Interviewer: The target is a glycosyltransferase family 2 protein from Bacillota, possibly one domain of it, and the binder is a nanobody. Residues in both are numbered sequentially along the chain shown.

Target sequence: MSENKEPLVTTVITTYKRKPEIVKRALDSIVGQTYDNIEIFVVNDCPTDKKLIEDLKNMIASSSGDRTVHYIVVEKNGGACRARNIALEKAKGKYFACLDDDDEWLPKKIELQVRALEEHPDAVIAYCNAVIRYADIGKETVRFNKKTK

Starting nanobody sequence: QVQLQESGGGLVQAGGSLRLSCAASERTFSIPYMGWFRQGPGKEREFAAAIVRRGGRTYYADSVKGRFTISRDNDKNTVYLQMNSLKPDDTAVYYCAAWKVLIYRGNKPDAAGAYWGQGTQVTVSS

In silico complex, binder last:
């Protein structure tokens, strides 16, 4: 039934010249979310490093589990904001959340934030991701990008 | 051993319709993406459509949006491509594929590590 379907959340990791192991930690934290209906974008803003492109591709393939993962290699370096916008243009989610490539989310992050947003439909203001370093687990600022036309 | 097998190609007049089928082994059908790429005469292989296993979301190339519909039958381990309003430019060998990660280089989607079918010819006459 339609009321049993949870809304799709688009999640984005943007990365530039970062070791794949660091990006893997961020990706694993999204793959491991308790929330089911997630699509994941990893946007590599470094089109000139062929080895990193390949290493990230292999890491993503090994870490994606059952999640839908899109790996984007930009045509030209443009910075994190432009990289997020590239993912947003392809996004199909009702909600949009960004995660820095050197941070991670707690397992229930998306579940709790979607619950809160669904309880306040007039406040469908998109929030950018709050960055949570490993040492700060249990503290978070949550942002989802508002999906606008 | 055949992991993906296409059928349903053929000759059709412009404006017509065809439905392609891609039967997959149980193991290959569990891969997160299945879909279709096509290669027209003298052109590079290009993405046409994809459907994800989990949740059934669909993705289309701009050139086929609104005309092609991809679907998935989990009971038959089969993916279909319904092609309507066909144009001569749709003439191509259509390849079924299964892949784990959809990679984009700029705006060009490509299937990393894909398993490929043998292809089925679609010819659209004017």
């Amino acid at each position: 039934m339609s009321e049993n379907k949870e809304p799709l959340v688009t999640t984005v990791i943007t990365t530039y010249k970062r070791k794949p192991e660091i990006v893997k930690r961020a990706l694993d934290s999204i793959v491991g979310q308790t929330y089911d209906n997630i699509e994941i974008f990893v946007v590599n803003d470094c089109p000139t490093d062929k080895k990193l492109i390949e290493d990230l591709k292999n890491m993503i393939a090994s870490s994606s589990g059952d999640r839908t993962v899109h790996y984007i290699v930009v045509e030209k370096n443009g910075g994190a904001c432009r990289a997020r916008n590239i993912a947003l243009e392809k996004a199909k989610g009702k909600y949009f959340a960004c995660l820095d490539d050197d941070d991670e989310w707690l397992p229930k992050k998306i579940e709790l934030q979607v619950r809160a947003l669904e309880e306040h439909p007039d406040a469908v203001i998109a929030y950018c991701n709050a960055v949570i370093r490993y040492a700060d687990i249990g503290k978070e600022t949550v942002r989802f990008n508002k999906k606008t036309k | 051993q055949v992991q993906l097998q296409e059928s349903g190609g053929g000759l059709v007049q412009a404006g017509g319709s065809l439905r392609l089928s891609c039967a997959a082994s149980e193991r290959t059908f569990s891969i997160p993406y299945m879909g279709w790429f096509r290669q027209g005469p003298g052109k590079e292989r290009e993405f046409a459509a994809a459907i994800v296993r989990r949740g059934g979301r669909t993705y289309y190339a701009d050139s086929v949006k609104g005309r092609f519909t991809i679907s998935r039958d989990n009971d038959k381990n089969t993916v279909y491509l319904q092609m309507n309003s066909l144009k001569p430019d749709d003439t191509a060998v259509y390849y079924c594929a299964a892949w784990k990660v959809l990679i984009y280089r700029g705006n060009k989607p490509d299937a990393a590590g894909a398993y490929w079918g043998q292809g089925t010819q679609v010819t659209v006459s004017s």

How does this starting design sit?

Designer: Bear in mind that models built these interfaces and the binding effects come from scoring them, so structures and outcomes alike are computed, not measured. In the model, all three of the nanobody's binding loops, the CDRs, touch the target. CDR3 does much of the work: the backbone of its Leu102, Tyr104 and Gly106 hydrogen-bonds with the backbone of a target strand at Val69, Tyr71 and Val73. Its Val101 packs on the target's Ile60 and Ala61, and its Ile103 on Lys57 and Tyr71. In CDR1, the side chain of Tyr33 packs on the target's Thr68 and hydrogen-bonds to the backbone of Val69. CDR2 brings arginines close to the target's acidic Asp36 and Asp66, while its Tyr59 packs on His70 and Lys92.

Interviewer: Take a mutant with three substitutions: Arg57 to Phe in CDR2, plus Lys100 to Ser and Tyr104 to Pro in CDR3. Would swapping the parent for it improve the hit?

Designer: No, a large setback is predicted, so the parent stays. Arg57 packs on the target's Leu8 and hydrogen-bonds to Asn37 and Thr68, Lys100 only grazes Ala61 and Ser64, and Tyr104 packs on His70, Ile72 and Lys90 besides its backbone bonds. With the mutant, the model can't place the nanobody with confidence. Proline lacks the backbone N–H that other residues have, which may disturb the pairing at 104, but the three changes can't be separated.

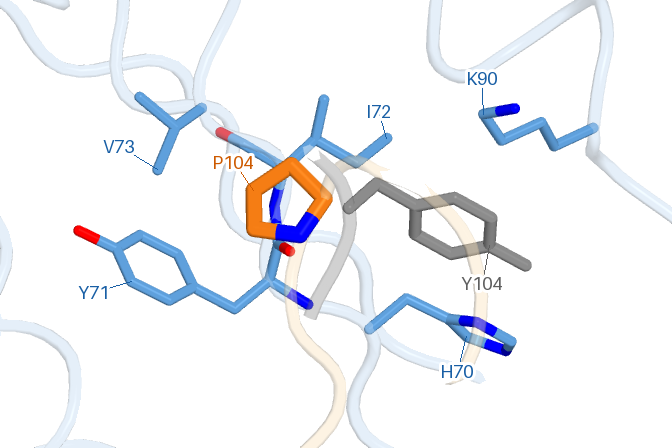
Tyr104 to Pro, with the old side chain in gray, the new one in orange and target residues His70, Tyr71, Ile72, Val73 and Lys90 in blue; the variant is laid onto the earlier design's pose. Only one of the repeated predictions is pictured each time, with dashes for its possible hydrogen bonds; a bond that most other predictions lack is treated as absent in the text.

Interviewer: Next, two CDR3 neighbors: Gly106 to Ala with Asn107 to Thr. Is that pair likely to be harmful to binding?

Designer: Yes, likely very harmful, and the parent is kept. Gly106 hydrogen-bonds through its backbone to the backbone of the target's Val73, and Asn107 sits lightly against Glu75 and Lys90. The mutant's placement becomes unreliable, so there are no new contacts to read. Both substitutions are small, and the parent's contacts don't explain so large a predicted loss.

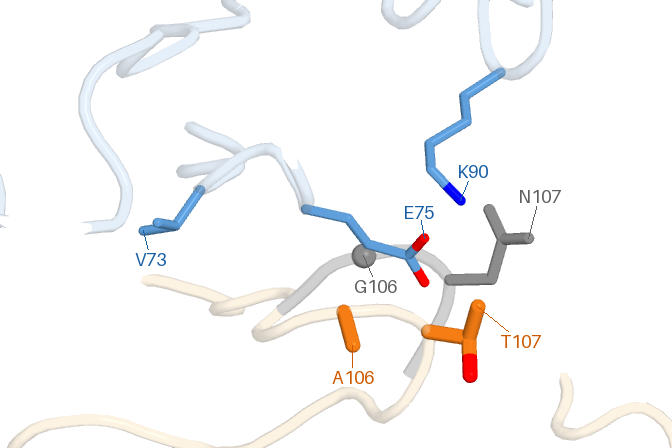
Gly106 to Ala and Asn107 to Thr, shown with target residues Val73, Glu75 and Lys90.

Interviewer: What is the expected affinity change for Tyr33 to Phe in CDR1 combined with Leu102 to Pro and Pro109 to Ile in CDR3?

Designer: A large decrease, so nothing is carried forward. In the parent, Tyr33 contacts the target's Thr68 and Val69, Leu102 pairs by backbone with Val69 and Tyr71, and Pro109 has no lasting contact. The model finds no trustworthy arrangement for the mutant. A proline at 102 may interfere with the backbone pairing, though the prediction doesn't isolate it.

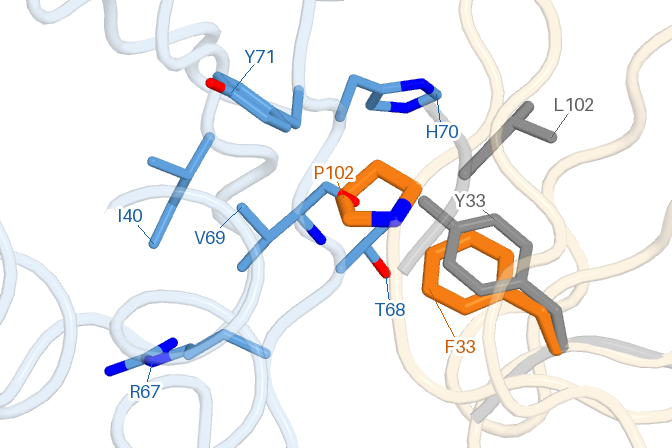
Leu102 to Pro and Tyr33 to Phe, laid onto the earlier design's pose, with target residues Ile40, Arg67, Thr68, Val69, His70 and Tyr71.

Interviewer: Would swapping the parent for a mutant with Ile31 to Gly in CDR1 and Arg105 to Tyr in CDR3 improve the hit?

Designer: Yes, a large improvement is predicted, and both substitutions go into the new parent. Residue 31 has no steady contact before or after. Arg105 only brushes the target's Ile53, Val73 and Glu75, whereas Tyr105 packs on Val73. An aromatic ring probably suits that greasy valine better than a charged chain does. Elsewhere the exchange is mixed: the binder's Arg57 now packs on the target's Lys92 but loses its bond to Asn37, and Tyr59 loses one to Glu39.

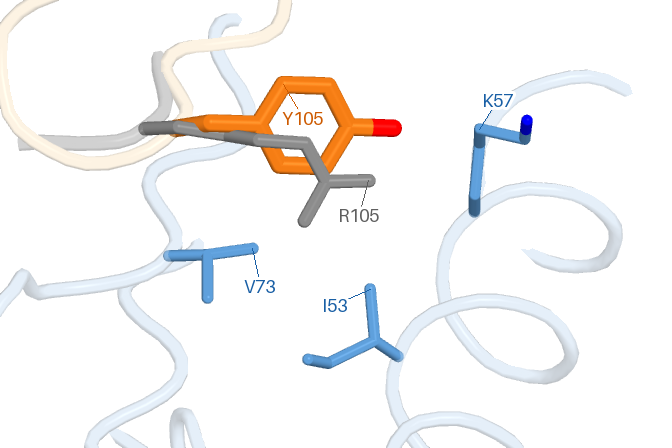
Arg105 to Tyr, shown with target residues Ile53, Lys57 and Val73.

Interviewer: From that parent, consider Tyr33 to Ile in CDR1 with Lys100 to Leu and Val101 to Leu in CDR3. Is this likely to be harmful?

Designer: Yes, likely very harmful; the parent stands. Ile33 loses both the packing on the target's Thr68 and the hydrogen bond to the backbone of Val69. Leu100 remains a marginal contact. Leu101 keeps Ile60 but trades Ala61 for Val69 and Tyr71. Arg57 and Tyr59 regain their bonds to the target's Asn37 and Glu39, without rescuing the prediction. Isoleucine has neither tyrosine's ring nor its hydroxyl, which may account for part of the loss.

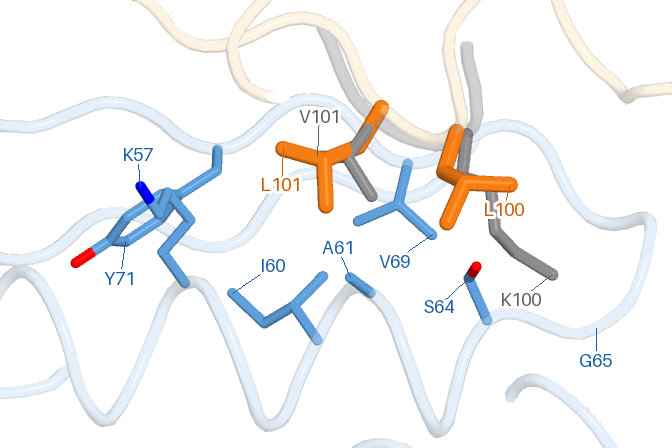
Val101 to Leu and Lys100 to Leu, shown with target residues Lys57, Ile60, Ala61, Ser64, Gly65, Val69 and Tyr71.

Interviewer: What affinity change is expected for Arg54 to Val in CDR2 together with Tyr104 to Val and Gly106 to Phe in CDR3?

Designer: A large decrease, and the parent is unchanged. Arg54 forms salt bridges with the target's Asp36 and Asp66, Tyr104 packs on Ile72 and Lys90 as well as pairing by backbone, and Gly106 pairs with Val73. No dependable pose survives. Valine is smaller than tyrosine and has no ring, so it probably can't fill the same role at 104, but three changes share the blame.

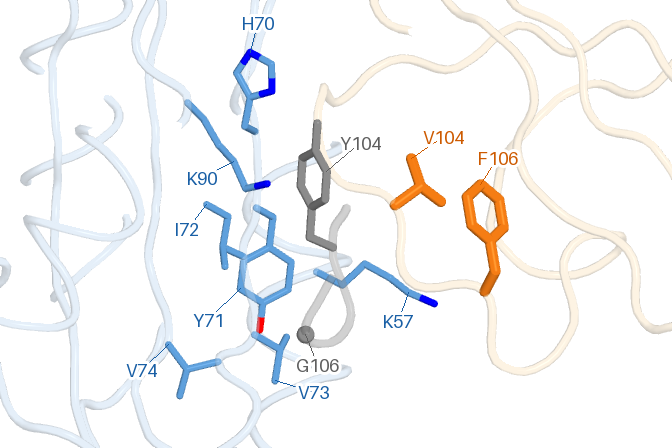
Tyr104 to Val and Gly106 to Phe, laid onto the earlier design's pose, with target residues Lys57, His70, Tyr71, Ile72, Val73, Val74 and Lys90.

Interviewer: Now one substitution per loop: Tyr33 to Phe, Arg57 to Ser and Ile103 to Val. Would this mutant improve the hit over the parent?

Designer: Yes, a clear improvement is predicted, and all three carry forward. Phe33 gives up the hydrogen bond but packs on the target's Thr68, Val69 and His70. Ser57 keeps only the packing on Lys92, losing Leu8 and the bond to Thr68. Val103 holds the same neighbors, Lys57 and Tyr71. The binder's Tyr104 also gains packing and a hydrogen bond with the target's His70. The wider packing of Phe33 may outweigh its lost hydroxyl, though the gain can't be assigned to one change.

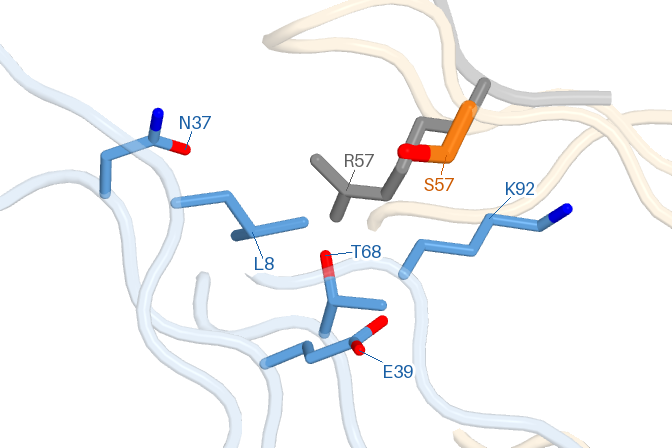
Arg57 to Ser, shown with target residues Leu8, Asn37, Glu39, Thr68 and Lys92.

Interviewer: Is a mutant with Phe33 to Trp in CDR1, and Leu102 to Tyr and Ala112 to Arg in CDR3, likely to be harmful?

Designer: Yes, likely very harmful, so the parent remains. Yet several contacts look sound: Trp33 packs on the target's Thr68 and His70 and hydrogen-bonds to the backbone of Val69, while Tyr102 keeps its backbone pairing and adds packing on His70. Ala112 packed on the target's Lys57; Arg112 scarcely meets it. Placing a positive charge near that lysine is one plausible cost, but the trio was judged together.

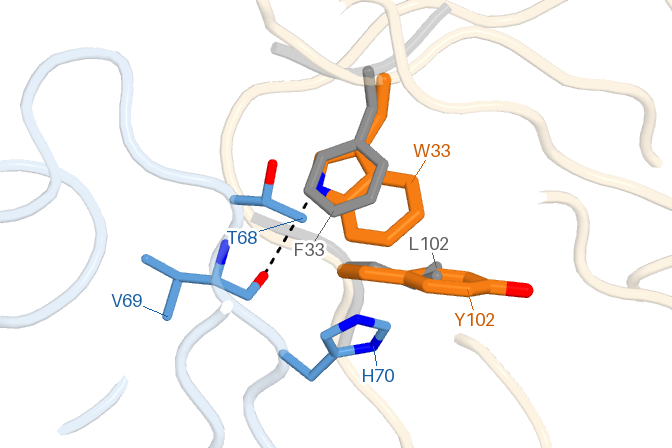
Phe33 to Trp and Leu102 to Tyr, shown with target residues Thr68, Val69 and His70.

Interviewer: What is the expected affinity change for Val101 to Trp with Tyr105 to Asn, both in CDR3?

Designer: A large decrease; neither is adopted. Trp101 touches the same target residues as Val101: Ile60, Ala61 and Val69. Asn105 has only a faint contact with Val73, where Tyr105 packed. The binder's Val103 and Ala112 also lose their packing on the target's Lys57, while Arg53 and Arg54 gain salt bridges with Asp66. Asparagine is polar and has no ring, so it probably suits Val73 less well, but the bulk at 101 could matter too.

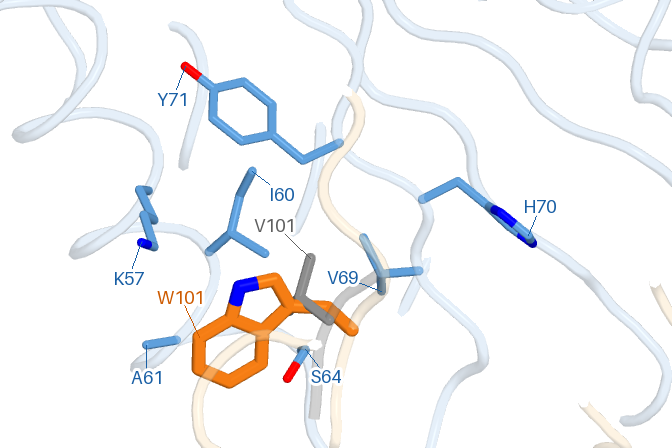
Val101 to Trp, shown with target residues Lys57, Ile60, Ala61, Ser64, Val69, His70 and Tyr71.

Interviewer: Would the parent be improved by Tyr59 to His in CDR2 plus Val103 to His and Tyr104 to Val in CDR3?

Designer: No, a large setback is predicted, and the parent holds. Tyr59 packs on the target's His70 and Lys92, Val103 on Lys57 and Tyr71, and Tyr104 on His70, Ile72 and Lys90, with a hydrogen bond to His70. The mutant's pose is too uncertain to interpret. Losing the large aromatic side chain at 104 is a likely contributor, though the histidines may be as well.

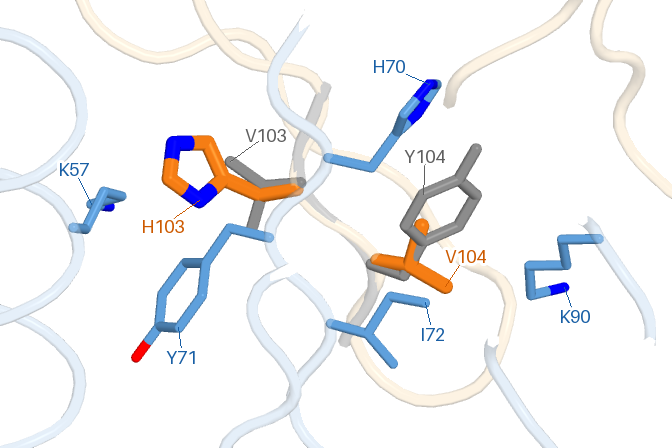
Tyr104 to Val and Val103 to His, shown with target residues Lys57, His70, Tyr71, Ile72 and Lys90.

Interviewer: Is Pro32 to Gly in CDR1, with Ser57 to Ala in CDR2 and Ala112 to Pro in CDR3, likely to be harmful?

Designer: No, likely neutral, and the parent isn't replaced. Gly32 loses the packing on the target's Thr68, and Ala57 the packing on Lys92, while Pro112 still packs on Lys57. In return, the side chains of the binder's Arg54 and Lys100 gain hydrogen bonds to the backbone of the target's Asp66 and Gly65. Those new polar contacts may offset the lost packing.

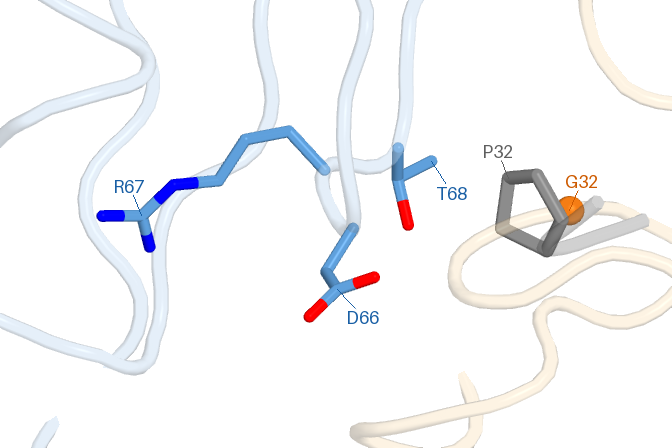
Pro32 to Gly, shown with target residues Asp66, Arg67 and Thr68.

Interviewer: What affinity change is expected for three CDR2 substitutions, Arg54 to Tyr, Ser57 to His and Thr58 to Asp?

Designer: None to speak of, so the parent stays. Tyr54 loses the salt bridge with the target's Asp36 and finds no steady partner. His57 packs on Leu8 as well as Lys92, and Asp58 touches Lys92 as lightly as Thr58 did. The binder's Val52 loses its packing on Thr68. The larger side chain at 57 may compensate for what is lost nearby.

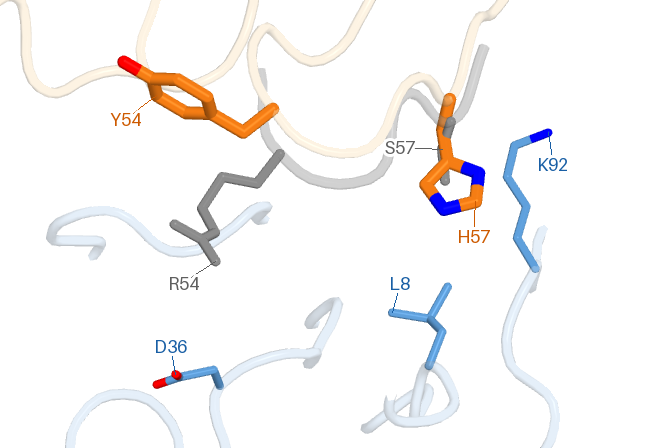
Ser57 to His and Arg54 to Tyr, shown with target residues Leu8, Asp36 and Lys92.

Interviewer: Would swapping in Phe33 to Val in CDR1 and Val101 to Ile in CDR3 improve on the parent?

Designer: No, a large setback is predicted; both are dropped. Val33 loses every steady contact that Phe33 made with the target's Thr68, Val69 and His70. Ile101 still packs on Ile60 and Ala61 but not Val69. Arg54 gains a salt bridge with Asp66, which evidently doesn't compensate in the prediction. Valine is probably too small to replace the ring at 33, though the change at 101 is not cleared.

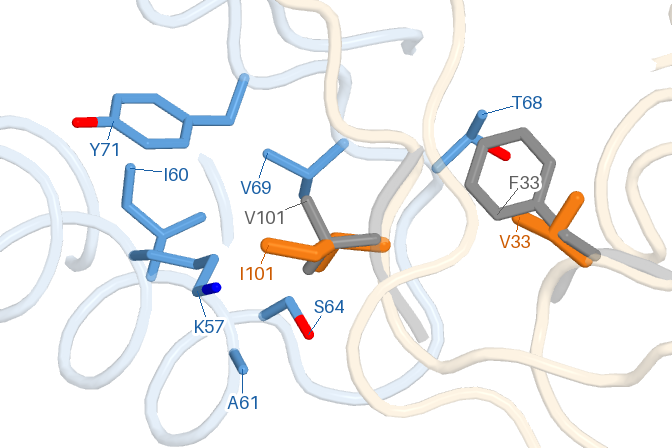
Val101 to Ile and Phe33 to Val, shown with target residues Lys57, Ile60, Ala61, Ser64, Thr68, Val69 and Tyr71.

Interviewer: Is the CDR3 pair Tyr104 to Gly and Tyr105 to Phe likely to be harmful?

Designer: Yes, likely very harmful, and the parent is retained. Gly104 keeps the backbone bonds with the target's Tyr71 and Val73 but loses all side-chain contact with His70, Ile72 and Lys90. Phe105 still packs on Val73. That points to the missing side chain at 104 as the likelier cause, and suggests backbone pairing alone isn't enough there.

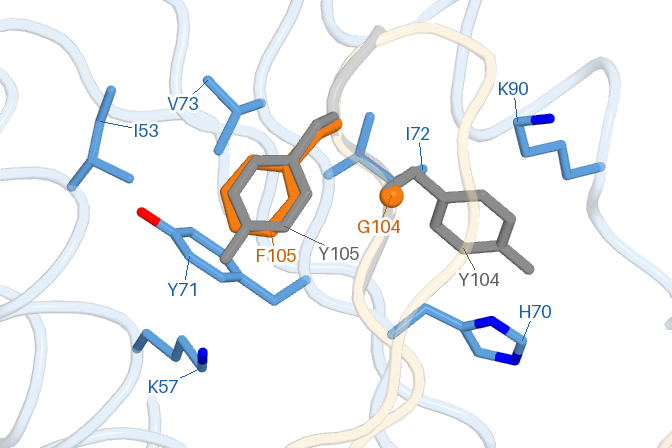
Tyr104 to Gly and Tyr105 to Phe, shown with target residues Ile53, Lys57, His70, Tyr71, Ile72, Val73 and Lys90.

Interviewer: What is the expected affinity change for Ser57 to Asp in CDR2 with Gly106 to Glu in CDR3?

Designer: None to speak of, and the parent is kept. Asp57 still packs on the target's Lys92 but brings a negative charge near Glu39. Glu106 loses the backbone bond with Val73, while the binder's Tyr105 gains packing on Ile53. At 57, attraction to the lysine may roughly cancel repulsion from the glutamate.

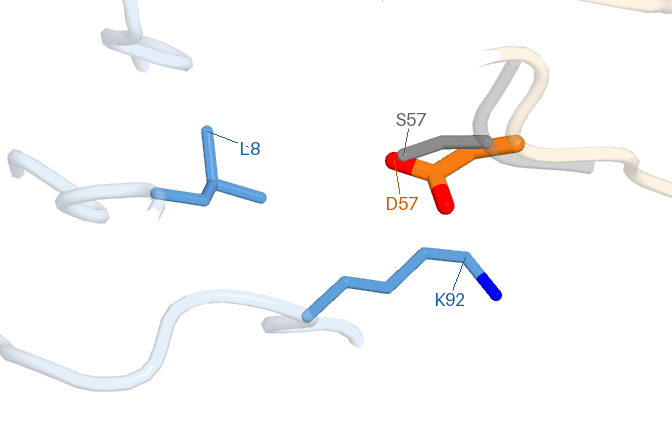
Ser57 to Asp, shown with target residues Leu8 and Lys92.

Interviewer: Would Phe33 to Arg in CDR1 with Thr58 to Pro in CDR2 improve the hit?

Designer: No, a large setback is predicted, so the parent is untouched. Phe33 packs on the target's Thr68, Val69 and His70, while Thr58 barely reaches Lys92. The model loses confidence in where the mutant sits. A charged, non-aromatic side chain is probably a poor substitute for phenylalanine at 33, although the proline at 58 can't be ruled out.

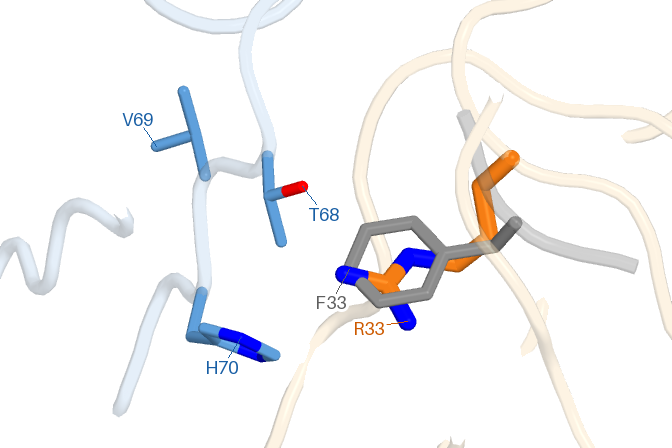
Phe33 to Arg, shown with target residues Thr68, Val69 and His70.

Interviewer: Is Ser57 to Arg in CDR2, paired with Leu102 to Phe in CDR3, likely to be harmful?

Designer: No, likely beneficial, by a clear margin, and both enter the new parent. Arg57 packs on the target's Leu8 and Lys92, hydrogen-bonds to Thr68 and forms a salt bridge with Glu39. Phe102 keeps the backbone pairing with Val69 and Tyr71 and adds packing on His70. The binder's Tyr105 gains a hydrogen bond to Lys57. Arginine's positive charge suits Glu39, but Phe102 may deserve as much of the credit.

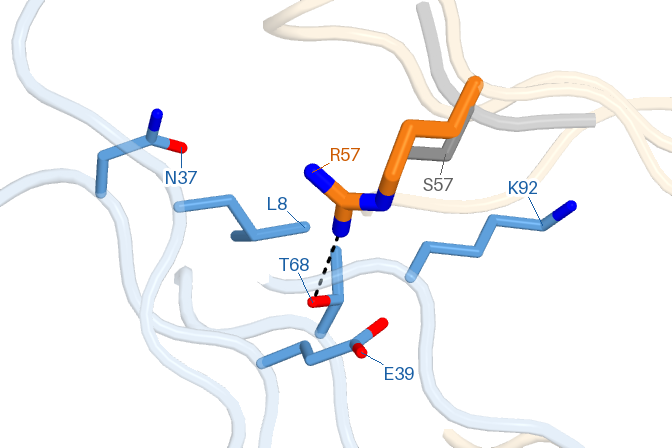
Ser57 to Arg, shown with target residues Leu8, Asn37, Glu39, Thr68 and Lys92.

Interviewer: So which design is the overall best, and how does it differ from the start?

Designer: That mutant is the best, and it is predicted to bind far better than the starting design. It carries Ile31 to Gly, Tyr33 to Phe, Leu102 to Phe, Ile103 to Val and Arg105 to Tyr. Position 57 went to serine and came back to its original arginine.

Final nanobody sequence: QVQLQESGGGLVQAGGSLRLSCAASERTFSGPFMGWFRQGPGKEREFAAAIVRRGGRTYYADSVKGRFTISRDNDKNTVYLQMNSLKPDDTAVYYCAAWKVFVYYGNKPDAAGAYWGQGTQVTVSS

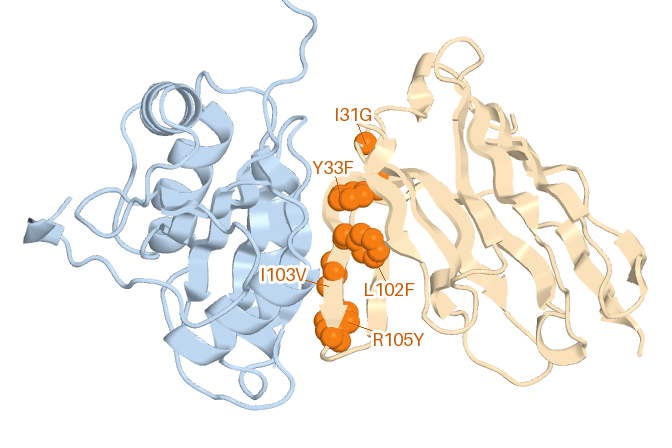
The whole final complex, with the target in pale blue, the binder in pale orange and the side chains that differ from the start as orange spheres.

Interviewer: What does this target want from a binder?

Designer: The predictions favor a CDR3 that pairs by backbone with the target's strand from Val69 to Val73 and adds well-chosen side chains. Keep tyrosine at 104: proline, valine and glycine there all appear in mutants predicted far worse, always with companions. At 105, an aromatic ring fits against Val73 better than arginine or asparagine. At 102, leucine and phenylalanine both serve; avoid proline, and treat tyrosine as unresolved.

At 33, favor phenylalanine, or tyrosine as second choice. Isoleucine, valine and arginine all coincide with large predicted losses, and tryptophan remains doubtful. Keep valine at 101, since leucine, isoleucine and tryptophan all sit in losing mutants, and a small aliphatic residue at 103, facing Lys57 and Tyr71. Near that same lysine, 112 accepts alanine or proline, while arginine is a risk.

Position 57 is forgiving: serine, alanine, histidine and aspartate all appear in mutants on a par with the parent or better, though arginine makes the richest contacts. Arg54 can meet Asp36, but a mutant with tyrosine there holds level, so that salt bridge looks useful, not essential. Glycine at 106 is the cautious choice; alanine and phenylalanine accompany losses, yet glutamate doesn't, so no simple size rule holds.